Nanobody edits against a bacterial gamma-butyrobetaine hydroxylase-like protein

The target was a bacterial gamma-butyrobetaine hydroxylase-like N-terminal domain-containing protein.

Target sequence: MGMSEEPKKKMEESEMTPSDVKQVDESTLGITWPDGHESVYPVKLLREKCPCAHCIDEWTGEKKIKPGMIPDTIRPLKIKAVGLYALQFDWNDGHSTGLYPYELLRRLCQCGECKTQNAA

Starting nanobody, numbered sequentially: QVQLQESGGGLVQPGGSLRLSCAASGDTSIIDLMGWYRQSPGKQRELVATILKSGKADHVYSVKGRFTISRENAKNAWYLQMNSLKPEDTGVYYCHAGLLGFSESWGQGTQVTVSS

This is the structural model for those sequences.
Amino acid sequence: MGMSEEPKKKMEESEMTPSDVKQVDESTLGITWPDGHESVYPVKLLREKCPCAHCIDEWTGEKKIKPGMIPDTIRPLKIKAVGLYALQFDWNDGHSTGLYPYELLRRLCQCGECKTQNAA
Amino acid sequence: QVQLQESGGGLVQPGGSLRLSCAASGDTSIIDLMGWYRQSPGKQRELVATILKSGKADHVYSVKGRFTISRENAKNAWYLQMNSLKPEDTGVYYCHAGLLGFSESWGQGTQVTVSS
Repeated sequence: MGMSEEPKKKMEESEMTPSDVKQVDESTLGITWPDGHESVYPVKLLREKCPCAHCIDEWTGEKKIKPGMIPDTIRPLKIKAVGLYALQFDWNDGHSTGLYPYELLRRLCQCGECKTQNAA
Repeated sequence: QVQLQESGGGLVQPGGSLRLSCAASGDTSIIDLMGWYRQSPGKQRELVATILKSGKADHVYSVKGRFTISRENAKNAWYLQMNSLKPEDTGVYYCHAGLLGFSESWGQGTQVTVSS
């Protein structure tokens, strides 16, 4: 006897963890959430929106990321769940202090539905 | 499973050149990013250069104009041409592959020593 409940927003911590994270293409990351929503992100956007206040610009030596300084080859090398609330990204430019809470990732979603809602 | 094999390291005087080579074997179809990293004594491993399957390449600012990454798809190989070498370029150089599924493969490292 199988009982199923559809995922809900604001689920238990263990239910907030993405069910899948994948490289959709060379420059685009996809996340599938427990509620079934599928988010898409340009990887440069995620790197630009790193919530770490102490990003060091590996390409110029300056302490903060500026627009246009993220290389065109940027992509995540590893992505790990941290606690039950965030993903940590290890980037190929050597930056690994980016801790992205799930709330932030949902807000940054670039799928058509979310972009339409955010534009409205 | 992807295995990487480096060659081309060595001892060179400042101003000299070396060419590093990386050959990939195994399930090479899952490689979607190729690169070179280096590790100097007492420091963490750092990126040097990256090249994508599309041919897009980037180099860190400390090596721009001196180092060039390139690739040879038919041979599943990529290279780092290192010119105008400086003592601060001394370190262990690792070839690196980013794989589908957010995993990586690494070579065992080759020593590059630039000594005056």

All structures and binding effects were computed rather than measured.

Round 1. F102S+S103V changed the binder's CDR3, where F102 lay against target V21, K22, Q23, L29, P76 and I79, and S103 grazed target L77. The edits were predicted to render the binder far less potent at binding. No reliable pose emerged. Loss of the large hydrophobic ring was the likely cause, although the edits were not separated.

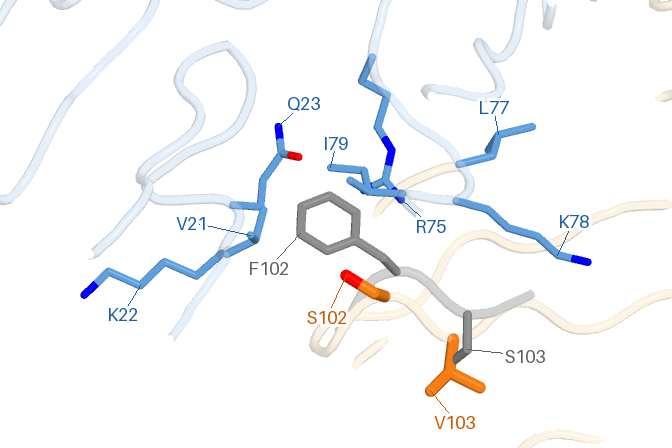
F102S+S103V laid onto the earlier pose, with old side chains gray, new ones orange and target residues, including V21, Q23 and I79, blue. The close-ups each come from a single predicted structure, whose polar contacts are dashed; the text follows the consensus of the predictions, so the two can differ.

Round 2. D32N+K53R replaced a CDR1 aspartate that formed a salt bridge with target R75 and a CDR2 lysine that brushed target E26. Introducing them gave looser predicted binding. N32 only grazed target Q23, R53 stayed peripheral, and binder D58 lost its hydrogen bonds to the target backbone. Removing the charge opposite R75 probably contributed.

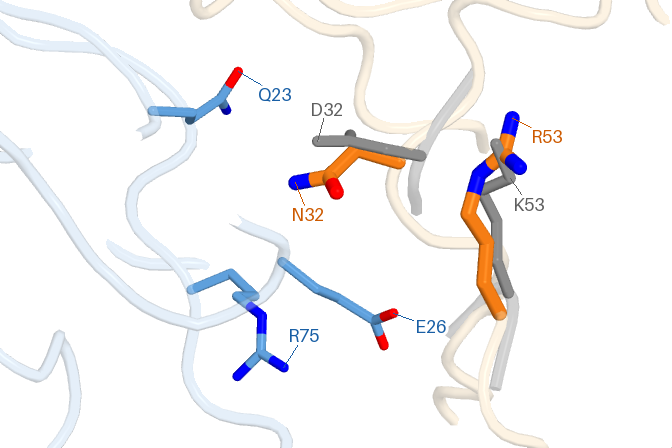
D32N+K53R with target Q23, E26 and R75.

Round 3. L33I altered a CDR1 leucine resting against target R75. Judged against the baseline, the variant's modelled hold was firmer, and it became the new baseline. I33 met the same arginine, so the contacts did not explain the gain.

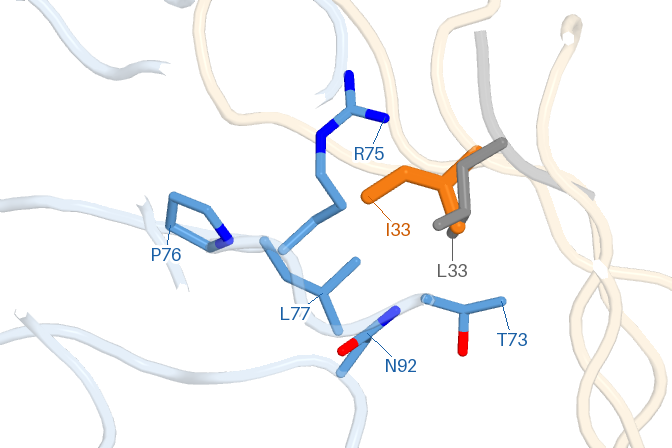
L33I with target T73, R75, P76, L77 and N92.

Round 4. T50L+G101T changed a CDR2 threonine touching target T73 and a CDR3 glycine with no lasting target contact. The variant was predicted to bind more favorably than the baseline, and both edits were carried forward. L50 reached target N92 as well as T73, while T101 found no steady partner. Binder L52 gained contact with target R75, and binder L100 with target Q23. Either added packing or a stiffer CDR3 could have helped.

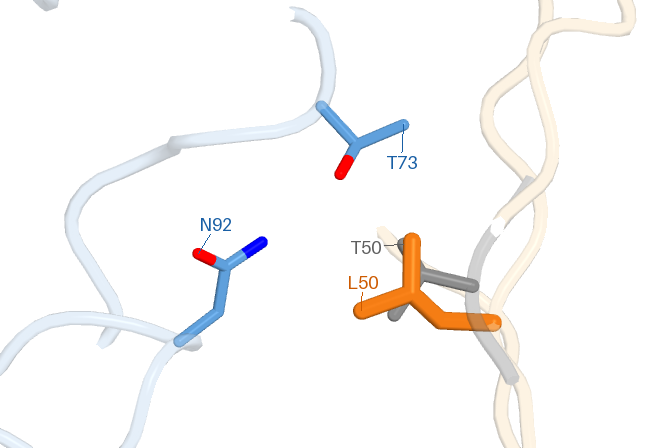
T50L with target T73 and N92.

Round 5. L100K+F102M replaced the leucine beside target Q23 and the CDR3 ring, whose contacts now included target K78. The variant behaved in the model as a severely compromised binder. K100 formed a backbone-to-backbone hydrogen bond with Q23, and M102 kept all the ring's partners except K78. Flexible methionine may have filled the site less well, but the lysine's effect was not isolated.

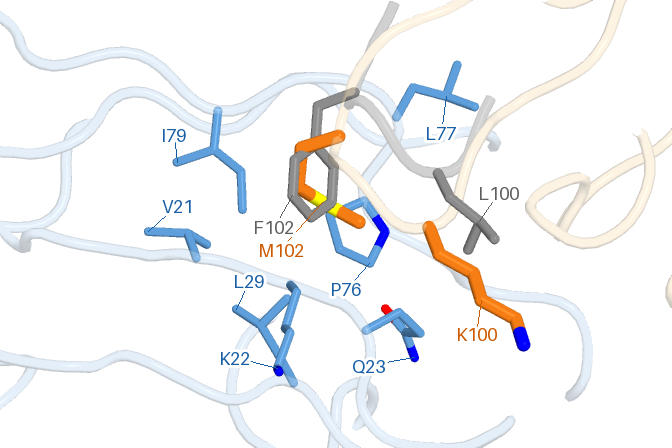
L100K+F102M with target residues including V21, Q23, L29 and I79.

Round 6. L52E changed a CDR2 leucine lying against target E26, T73 and R75. The edit rendered the binder far less potent in predicted binding. The complex could not be modelled with confidence. A carboxylate here probably sacrificed nonpolar packing and repelled E26, despite the nearby arginine.

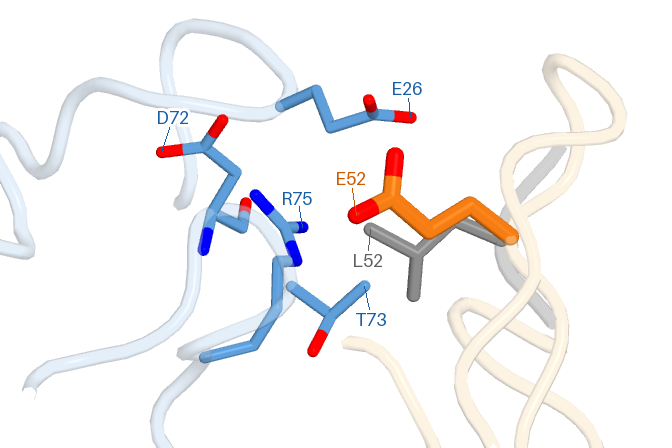
L52E laid onto the earlier pose, with target E26, D72, T73 and R75.

Round 7. D32S+S54Y replaced the aspartate bonded to target Q23 and R75 and a CDR2 serine hydrogen-bonded to target E26. With these edits, computed binding was much looser. No dependable pose was found. Losing the salt bridge and crowding E26 with a bulky ring were both plausible causes.

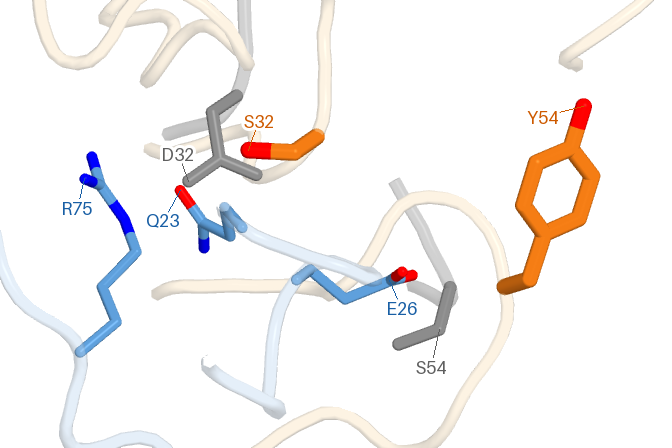
D32S+S54Y with target Q23, E26 and R75.

Round 8. F102L changed only the ring seated among target V21, L29, I79 and their neighbours. Relative to the baseline, the predicted hold was far looser. L102 no longer reached target L29 or K78, and target E26 lost a hydrogen bond from binder S54 and a salt bridge from binder K56. Hydrophobicity alone therefore seemed insufficient without phenylalanine's size and flat shape.

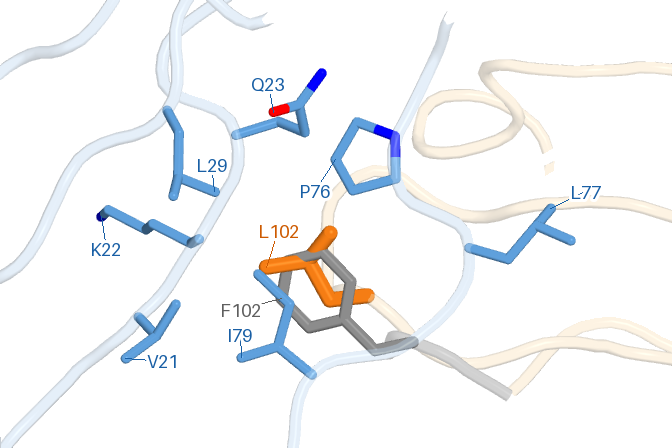
F102L with target residues including V21, L29, P76 and I79.

Round 9. I33L+A57T reverted the isoleucine against target R75 and replaced a CDR2 alanine that skimmed target T73. In simulations, the variant's computed binding was about as favorable as that of the baseline, which was retained. L33 touched target L77 as well as R75, and T57 remained marginal. Binder L52 and K56 lost their links to target R75 and E26, respectively, so gains and losses may have cancelled.

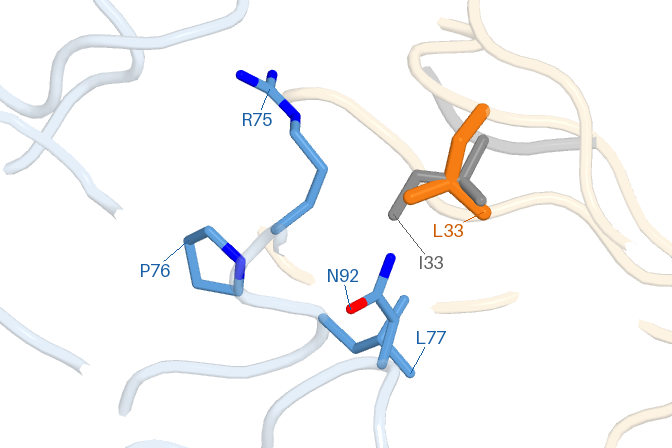
I33L with target R75, P76, L77 and N92.

Round 10. L50F enlarged the residue contacting target T73 and N92. The variant was predicted to behave as a compromised binder. F50 kept both partners, but binder D58 lost its packing against T73, and binder K56 its salt bridge with target E26. The ring probably took up enough room to disturb the rest of CDR2.

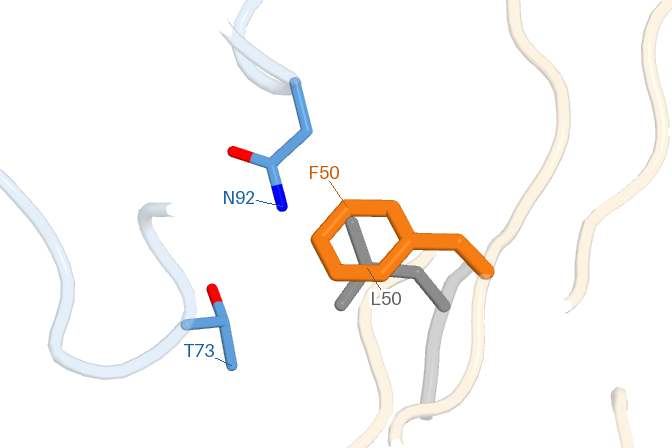
L50F with target T73 and N92.

Round 11. S54T+D58Q altered CDR2 residues hydrogen-bonded to target E26 and T73, respectively. In the calculation, the pair rendered the binder much less potent at binding. Its placement on the target became uncertain. Hydrogen bonds depend on precise geometry, which either threonine's branch or the longer, neutral glutamine could have upset.

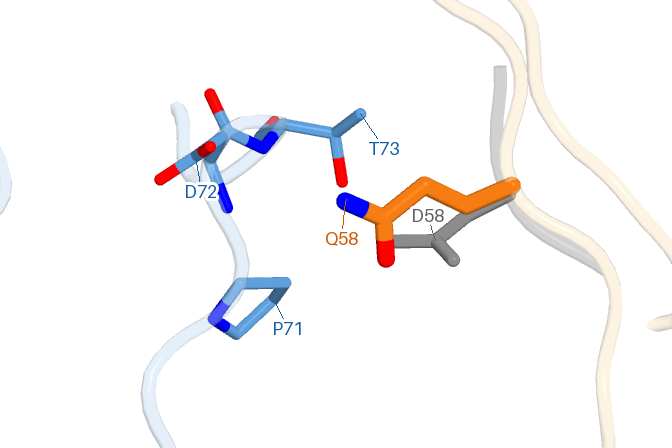
D58Q laid onto the earlier pose, with target P71, D72 and T73.

Round 12. F102Y+S103M added a hydroxyl to the ring contacting target V21, L29 and I79 and replaced the serine near target L77. Introducing the pair loosened predicted binding. Y102 hydrogen-bonded to the backbone of target Q23 and touched L77, but lost packing against target K22, Q23 and L29. M103 made little contact. Accommodating the polar hydroxyl may have drawn the ring out of its seat.

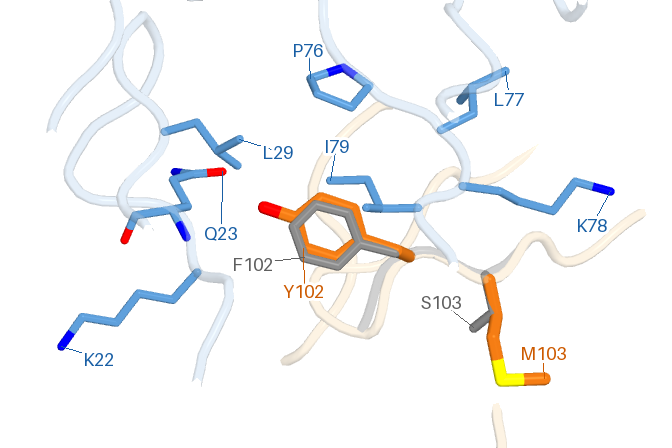
F102Y+S103M with target residues including Q23, L29, L77 and I79.

Round 13. L52F+S103G changed the leucine amid target E26, T73 and R75 and the serine grazing target L77. Against the baseline, the computed hold was far looser. No trustworthy pose resulted. The ring may have been too bulky, or glycine may have made CDR3 too flexible.

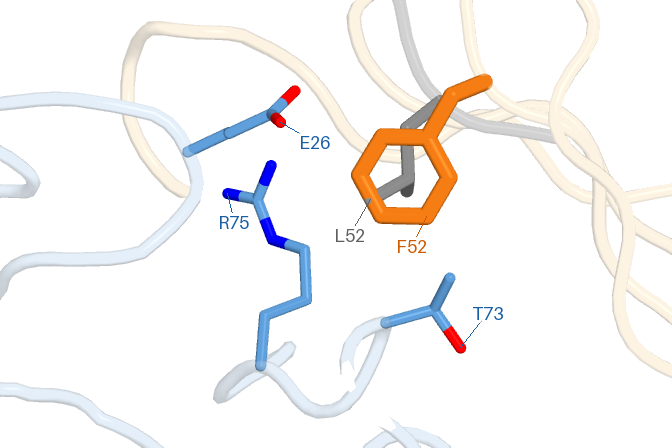
L52F with target E26, T73 and R75.

Round 14. L52Y+L100F replaced that same CDR2 leucine and the CDR3 leucine touching target Q23. The variant was predicted to bind far less favorably than the baseline. The pose shifted, with Y52 hydrogen-bonding to the backbone of target P76 and F100 meeting target V21, K22, L29 and I79. Target R75 lost its salt bridge with binder D32 and its packing with binder I33. The new phenylalanine may have competed for the site used by binder F102.

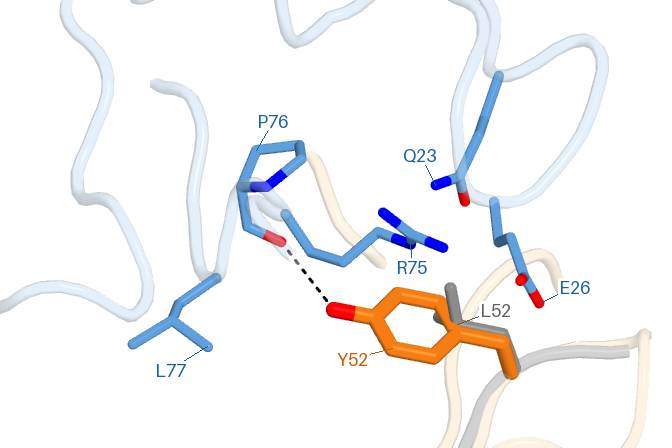
L52Y with the old binder laid onto the new pose, showing target Q23, E26, R75, P76 and L77.

Round 15. L50T+L100R reverted the leucine against target T73 and N92 and replaced the one beside target Q23. The variant behaved in the model as an improved binder and became the baseline. T50 touched only T73, and R100 had no persistent target contact. Binder D58 regained contact with target P71 and the backbone of target D72, while binder D32 added packing against target R75. The smaller threonine may have let D58 settle, although neither edit was tested alone.

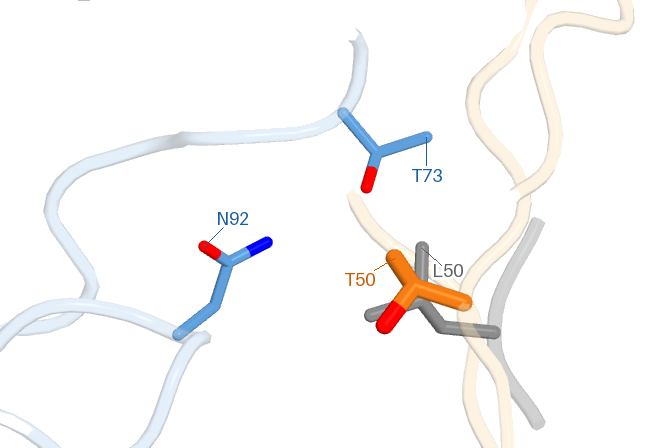
L50T with target T73 and N92.

Round 16. H59M+G98Q changed a CDR2 histidine without a steady target partner and a CDR3 glycine that brushed target L77. The edits were predicted to leave the binder far less potent at binding. No pose could be assigned reliably. Glutamine may have crowded L77 or distorted the loop, though a role for methionine was not excluded.

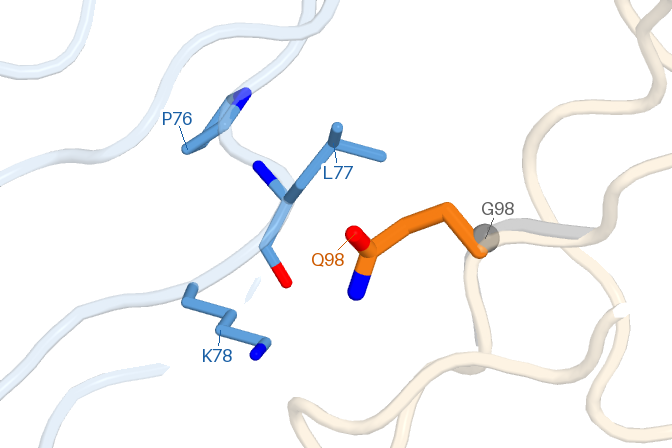
G98Q laid onto the earlier pose, with target P76, L77 and K78.

Round 17. I33Q+A57Y replaced the isoleucine against target R75 and the alanine near target T73. Introducing them gave looser modelled binding. Q33 kept R75, reached target L77 and hydrogen-bonded to target N92 and the backbone of target P76. Y57 stayed marginal, but binder D58 lost its hydrogen bonds to target D72 and T73. The new bonds apparently did not make up for that loss.

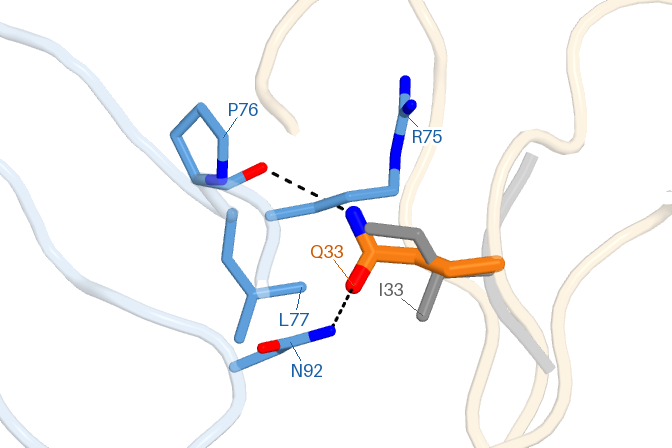
I33Q with target R75, P76, L77 and N92.

The best design came from round 15 and differed from the start by L33I+L100R+G101T. It had a confidently modelled interface and was predicted to bind far better than the starting nanobody.

Final sequence: QVQLQESGGGLVQPGGSLRLSCAASGDTSIIDIMGWYRQSPGKQRELVATILKSGKADHVYSVKGRFTISRENAKNAWYLQMNSLKPEDTGVYYCHAGLRTFSESWGQGTQVTVSS

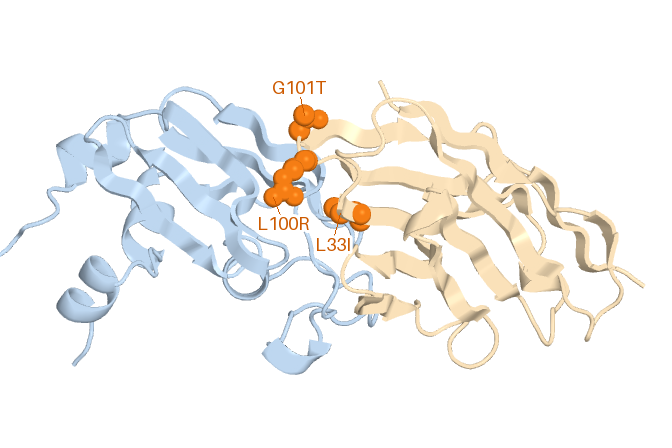
The final complex, with the target pale blue, the binder pale orange and the L33I+L100R+G101T side chains as orange spheres.

The predictions favored phenylalanine at binder position 102, seated against target V21, K22, Q23, L29, P76 and I79. They also favored acidic D32 and nonpolar I33 on the binder opposite target R75. In CDR2, the preferred residues were compact T50 against target T73, aliphatic L52 among target E26, T73 and R75, small polar S54 bonding to E26, and short acidic D58 bonding to the backbone of target D72 and T73. Binder H96 and E104, never edited, covered target L77, with E104 also forming a salt bridge to target K78. Binder R100 and T101 together improved predicted binding without steady target contacts, possibly by shaping CDR3.

The predictions disfavored replacing binder F102, placing an acid at 52 or putting phenylalanine at 50. Paired edits also argued, less directly, against neutralizing 32, adding a ring at 52 or enlarging 54, 58 or 98. Variants that gained new hydrogen bonds while disrupting the main contacts were predicted to bind less well.